# Editing a nanobody against Cas2

A lone phenylalanine sits among charged and aliphatic side chains on a helical patch of Cas2, a CRISPR-associated endoribonuclease from Verrucomicrobiota. That patch is the site for a 124-residue nanobody, the binder in what follows. All structures here are computed rather than measured, and every outcome, whether a gain, a loss or a tie, is a computational prediction.

Target sequence: MLTIVAYDIADPKRLRAVAKACEDFGVRVQYSVFECRLEADRFDDFWIELQGIIEPKEDRLVAYRVCAACARGIQTAGCMVCSEKAVAYVL

Starting nanobody: DVQLVESGGGLVHPGGSLRLSCAASGRISSLSTVGWFRQAPGKDREFVAAILIRIDFTYYADSVQGRFTISRDNDKNSVYLQMNSLKPEDTAVYYCAARPRPRYGEREEDYDYWGRGTQVTVSS

Residues are numbered sequentially along each chain, without an antibody numbering scheme. The phenylalanine is target F25, flanked by the acidic D24 and E49. The site also includes the basic K13, R14, R16 and K20, the small A17, A21 and G52, and the hydrophobic I48 and I53.

In the starting model, the binder's CDR2 loop covers much of this surface with L52, R54, I55, D56 and F57. Framework residue Y60 and CDR3 residues P102 and Y104 supply the rest. Each step edits the baseline, meaning the best design so far, and is judged against it.

## Step 1: F57L

What happens when leucine replaces the phenylalanine at CDR2 position 57?

Result: The modelled interface deteriorates sharply, and the baseline stands. Binder F57 lies against target K13, R16 and A17, whereas the leucine variant cannot be placed on the target with confidence. Leucine is still hydrophobic, so the loss suggests that shape matters. A flat ring can cover a small alanine and the carbon stems of its basic neighbours in a way that a branched chain may not.

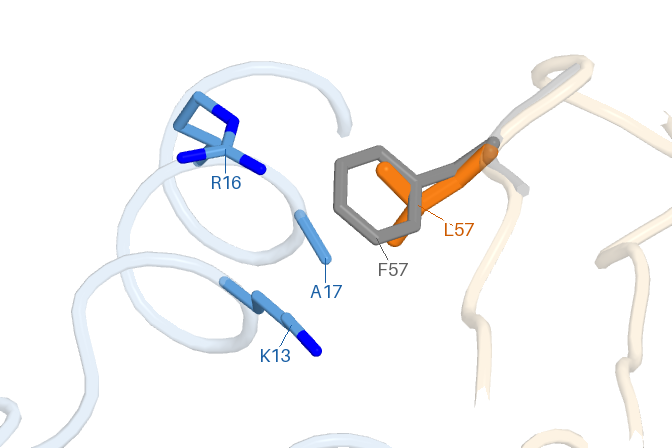
F57L near target K13, R16 and A17, with the variant laid onto the earlier pose; close-ups show the old side chain in gray, the new one in orange and target residues in blue. Dashes in these pictures mark polar contacts in a single prediction; some don't hold up in repeat predictions, and the text doesn't count them.

## Step 2: D110Y

How does the design fare with tyrosine in place of a CDR3 aspartate?

Result: The edit is predicted to diminish binding and is dropped. Neither residue at position 110 has a steady hold on the target. Binder Y104 gains packing against target G52, but this does not account for a decline. Trading a charge for a bulky ring may disturb the loop itself.

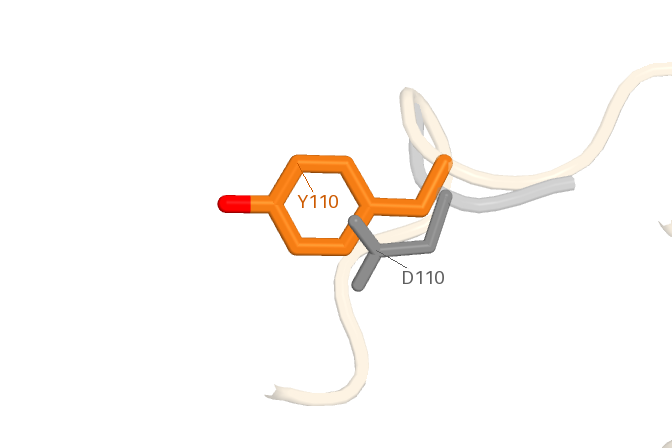
D110Y, with the old binder laid onto the new pose and no target residue near enough to draw.

## Step 3: R103K+Y104W

What follows from placing lysine and tryptophan side by side in CDR3?

Result: The modelled interface improves greatly, and both edits enter the baseline. Binder Y104 packs against target K13, R14 and I53 and makes a backbone-to-backbone hydrogen bond with G52. W104 keeps all of this and also reaches A17. Next door, binder R103 grazes target G52 and I54, while K103 grazes only G52.

The broader indole ring plausibly covers more of the nonpolar surface between the helices. Because the edits arrive together, however, neither can take the credit alone.

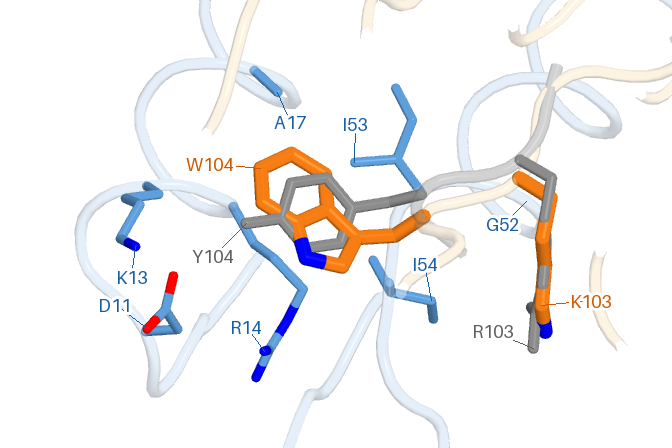
R103K+Y104W beside target K13, R14, A17, G52, I53 and I54.

## Step 4: I28T

Does exchanging isoleucine for threonine in CDR1 make a difference?

Result: Predicted binding gets a boost, and T28 is carried forward. Position 28 makes no lasting contact with the target before or after, so the contacts offer no explanation. Threonine keeps isoleucine's branching while adding a hydroxyl, which might suit the loop's own surroundings.

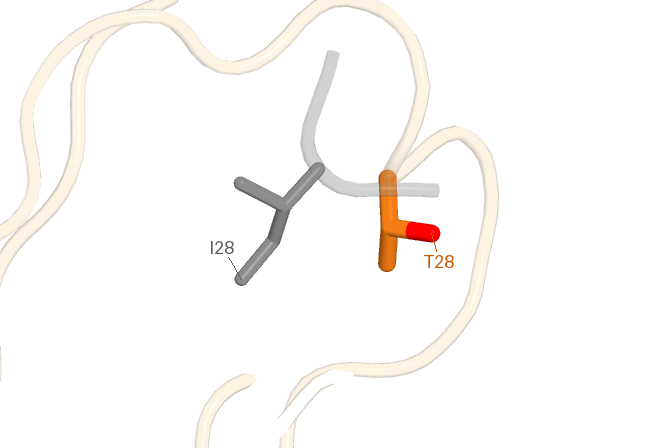
I28T, with no target residue close enough to appear.

## Step 5: K103Y

What does a tyrosine do at CDR3 position 103?

Result: It is predicted to diminish binding severely, so K103 stays. Lysine and tyrosine both merely brush target G52, which leaves the size of the effect unexplained. Lysine and the original arginine are both flexible and positively charged, and a stiff, neutral ring may fit this part of the loop less well.

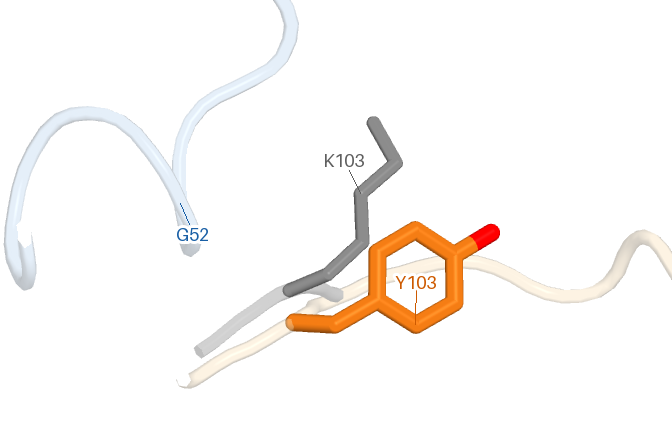
K103Y next to target G52.

## Step 6: F57Y+W104Y

How do tyrosines perform at both position 57 in CDR2 and position 104 in CDR3?

Result: The modelled interface deteriorates, and neither edit is kept. In the baseline, binder F57 packs against target R16 and A17. Y57 retains these, adds K20 and hydrogen-bonds to the backbone of K13. Binder D62 also gains a salt bridge to target K13.

On the other hand, Y104 gives up the contact that W104 makes with target A17, and the backbone of binder D56 loses its hydrogen bond to target K20. The new polar contacts apparently do not make up for these losses, though the cost cannot be divided between the edits.

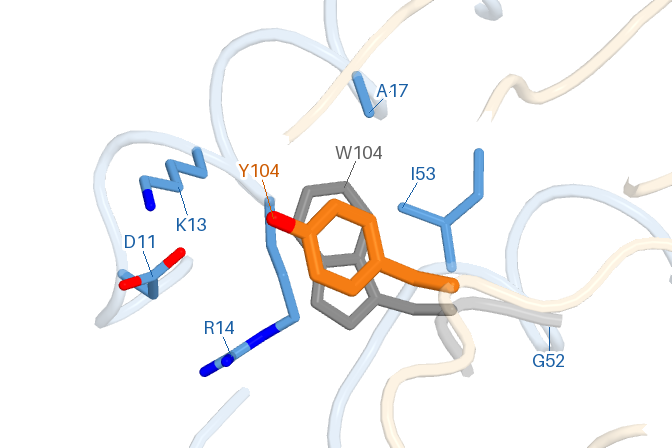
The W104Y edit among target K13, R14, A17, G52 and I53.

## Step 7: R101I

What is the effect of turning a CDR3 arginine into isoleucine?

Result: Predicted binding is essentially unchanged, and the baseline keeps R101. Both side chains only skim target I48. Isoleucine could in principle pack against another isoleucine, but this position seems too peripheral for the match to pay off.

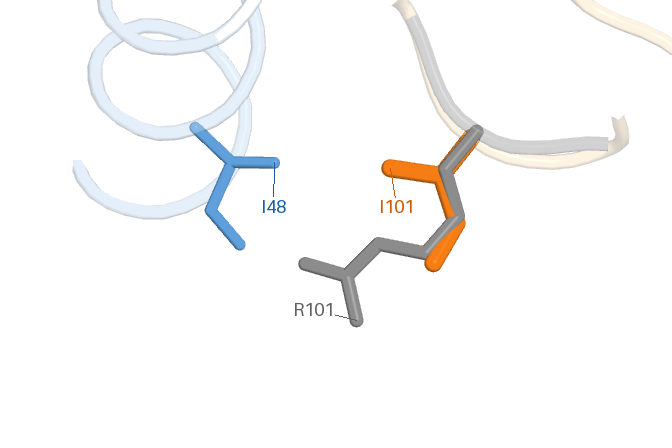
R101I near target I48.

## Step 8: Y59W

How does the design respond to a larger ring at CDR2 position 59?

Result: The modelled interface holds about level, so Y59 remains. Tyrosine and tryptophan each make only glancing contact with target K13. The extra ring area finds nothing more to cover, which probably explains the tie.

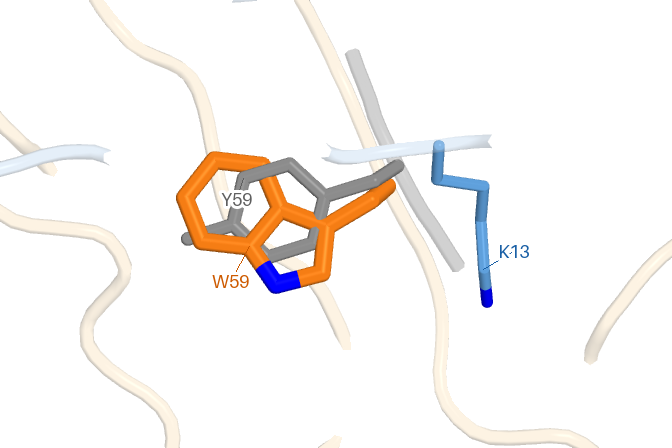
Y59W near target K13.

## Step 9: R54K

What happens when one basic residue replaces another at CDR2 position 54?

Result: A steep fall in binding is predicted, and R54 is retained. Binder R54 packs against target D24, F25 and E49 and forms salt bridges with both acids. K54 keeps only the packing against E49. The hydrogen bond from the backbone of binder D56 to target K20 also disappears.

New contacts arise elsewhere, with binder F57 meeting target K20, D62 pairing with target K13, and P102 meeting target I48, but they do not compensate. Charge alone appears insufficient. Arginine's broad, flat guanidinium group can span neighbouring carboxylates beside an aromatic ring, which lysine's compact amine is poorly shaped to do.

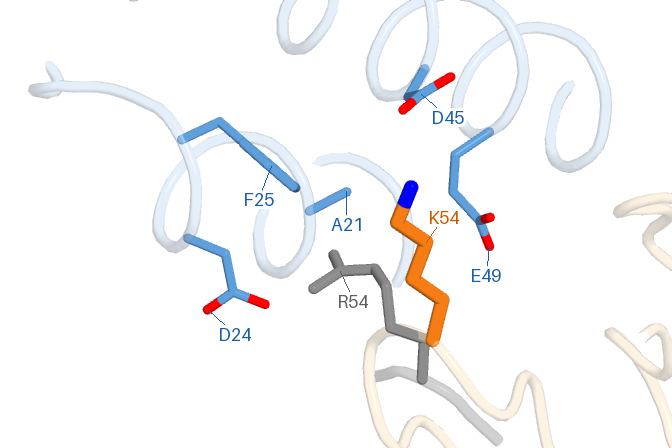
R54K with target A21, D24, F25, D45 and E49.

## Step 10: D56L+K103R

What comes of a leucine in CDR2 together with the original arginine at CDR3 position 103?

Result: The modelled interface deteriorates badly, and the pair is discarded. In the baseline, binder D56 hydrogen-bonds through its backbone to target K20, and K103 lightly touches target G52. The variant has no reliable docked position.

The starting design docks with R103, so suspicion falls on D56L, although it is not tested alone. Leucine has the same backbone atoms, but aspartate may help shape the turn that presents them.

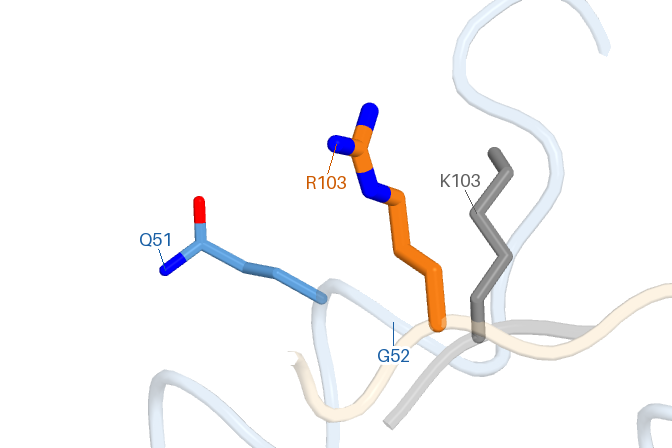
The K103R edit beside target Q51 and G52.

## Step 11: K103R+W104Y

How does the baseline fare when CDR3 positions 103 and 104 both revert to their starting residues?

Result: The reversal is predicted to diminish binding, so K103 and W104 stay. Position 103 grazes target G52 either way. Y104 preserves the packing on target K13, R14 and I53 and the backbone bond to G52, but it no longer reaches A17. A salt bridge appears between binder D62 and target K13 without rescuing the design.

This agrees with steps 3 and 6 in pointing to the value of tryptophan's reach, although each of these comparisons includes a second edit.

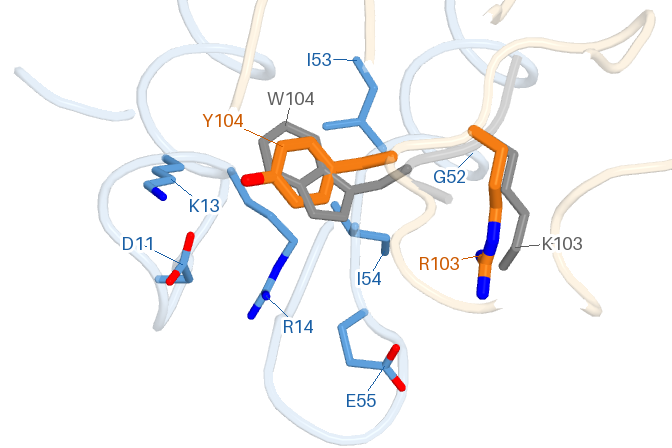
K103R+W104Y with target K13, R14, G52, I53 and I54.

## Step 12: F57W+K103Y

What do tryptophan at CDR2 position 57 and tyrosine at CDR3 position 103 do together?

Result: Predicted binding drops heavily, and the baseline is unchanged. Binder F57 rests on target R16 and A17 and K103 skims target G52, but the variant yields no trustworthy arrangement of the two proteins. Tryptophan may be too bulky at position 57. Since K103Y is very costly by itself in step 5, this step cannot settle that.

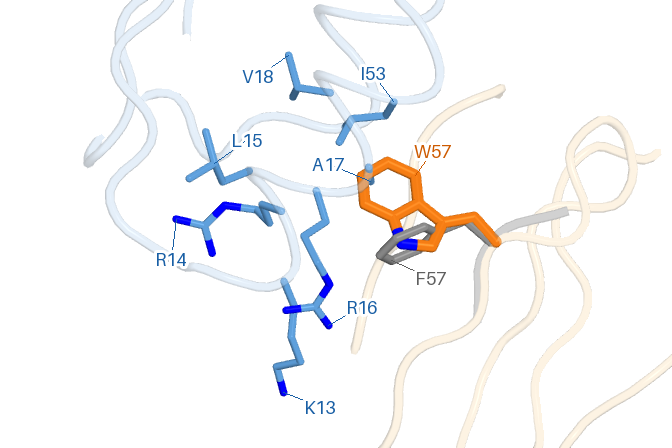
The F57W edit, with the variant laid onto the earlier pose, near target K13, R14, R16, A17 and I53.

## Step 13: D56A+P102G

What is the effect of smaller residues at CDR2 position 56 and CDR3 position 102?

Result: There is a large deterioration in the modelled interface, and both edits are rejected. The baseline has the backbone of binder D56 bonded to target K20 and binder P102 packed against target E49. The variant's placement is too uncertain for its contacts to be read.

Glycine removes proline's packing surface and loosens the backbone, while alanine removes a carboxylate that may support the CDR2 turn. Either edit, or both, could be responsible.

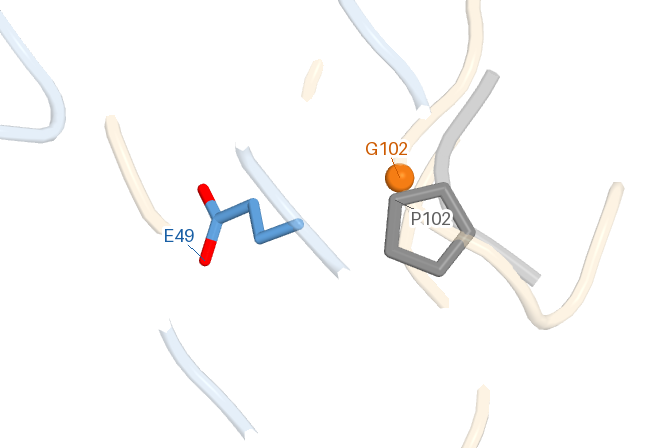
The P102G edit near target E49.

## Step 14: R99I

How does isoleucine perform in place of the arginine near the start of CDR3?

Result: The edit is predicted to boost binding, and I99 joins the baseline. Neither side chain engages the target steadily, so the contacts do not reveal why. One possibility is that the branched hydrophobic residue helps support the loop from within the nanobody.

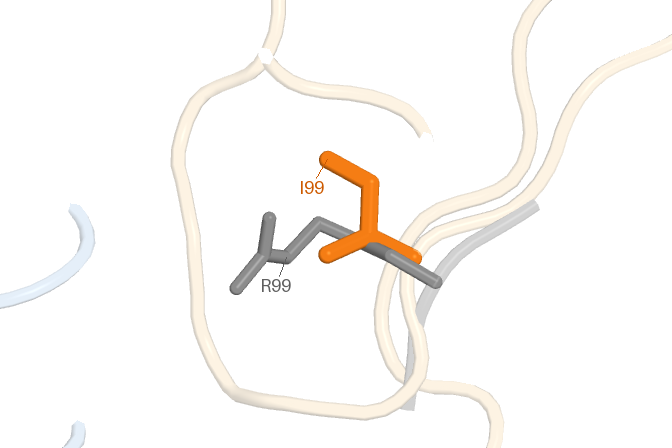
R99I, with no target residue within drawing range.

## Step 15: W104P

What happens when proline takes over CDR3 position 104?

Result: The modelled interface deteriorates drastically, so W104 is kept. Of the tryptophan's packing against target K13, R14, A17 and I53, proline retains only I53. The backbone hydrogen bond with G52 is lost too, and new packing of binder Y59 on target K13 does not offset the damage.

Proline is much smaller, restricts the backbone and has no amide hydrogen to donate. It probably undermines both the side-chain and backbone roles of this position.

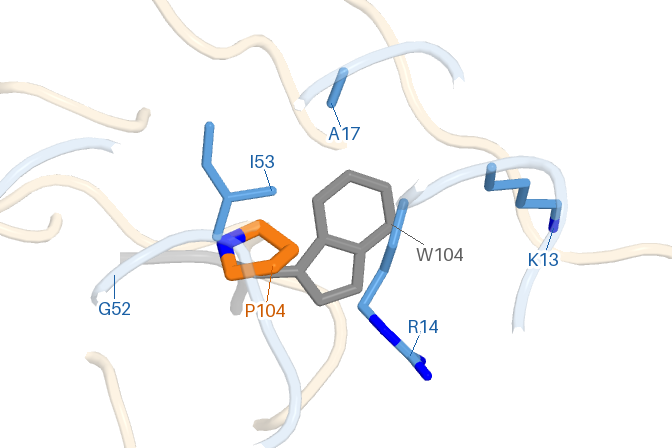
W104P with target K13, R14, A17, G52 and I53.

## Step 16: F57I

How does isoleucine compare with phenylalanine at CDR2 position 57?

Result: It is predicted to diminish binding greatly, and F57 stays. Where F57 packs on target R16 and A17, I57 sits farther along the helix, on A17, K20 and A21. Binder I55 gains contact with target F25 and E49, while binder R54 loses its packing on D24 and F25 and its salt bridge to D24.

CDR2 appears to slide, pulling the arginine away from its partners. Together with step 1, this suggests that the ring helps position the whole loop.

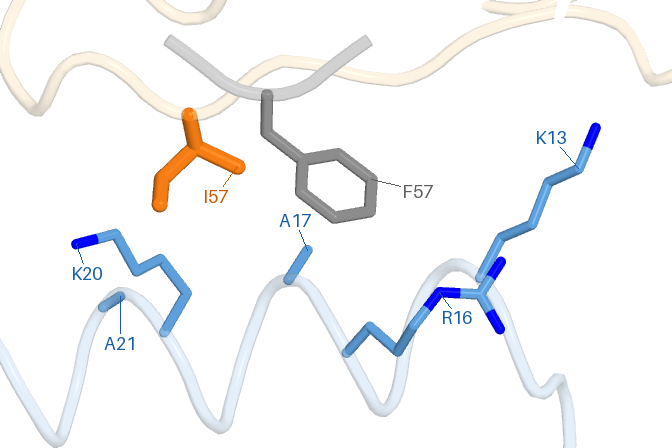
F57I beside target K13, R16, A17, K20 and A21.

## The best design

The best design is the baseline from step 14, which carries I28T+R99I+R103K+Y104W. Its modelled interface is confidently placed and greatly improved over the start.

Final nanobody: DVQLVESGGGLVHPGGSLRLSCAASGRTSSLSTVGWFRQAPGKDREFVAAILIRIDFTYYADSVQGRFTISRDNDKNSVYLQMNSLKPEDTAVYYCAAIPRPKWGEREEDYDYWGRGTQVTVSS

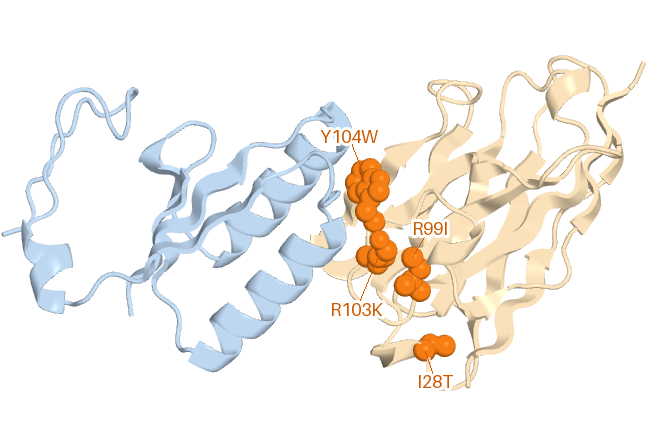
The whole final complex, with the target in pale blue, the binder in pale orange and side chains that differ from the start as orange spheres.

## What this target wants from a binder

The predictions favor arginine at binder position 54, spanning target D24 and E49 beside F25, and phenylalanine at 57, lying over target R16 and A17. At 104 they favor a large aromatic residue that covers target K13, R14, A17 and I53 while its backbone bonds to G52. Tryptophan paired with K103 does best among the combinations tried.

Around these, binder L52 packs on target I53, I55 on target A17, K20 and A21, and P102 on target I48 and E49. The backbones of binder I55 and D56 bond to target K20, and that of Y60 to target K13. The models lean toward keeping D56 and P102, although these are altered only in paired edits. Away from the interface, the predictions favor T28, I99 and the original D110 for reasons the contacts do not show, while the edits at 59 and 101 make little difference.

The predictions argue against lysine at 54, leucine or isoleucine at 57, tyrosine at 103 or 110, and proline at 104. In these models, keeping a residue's charge or hydrophobicity is not enough at the core of the site, where the side chain also needs the shape and reach to meet its partners.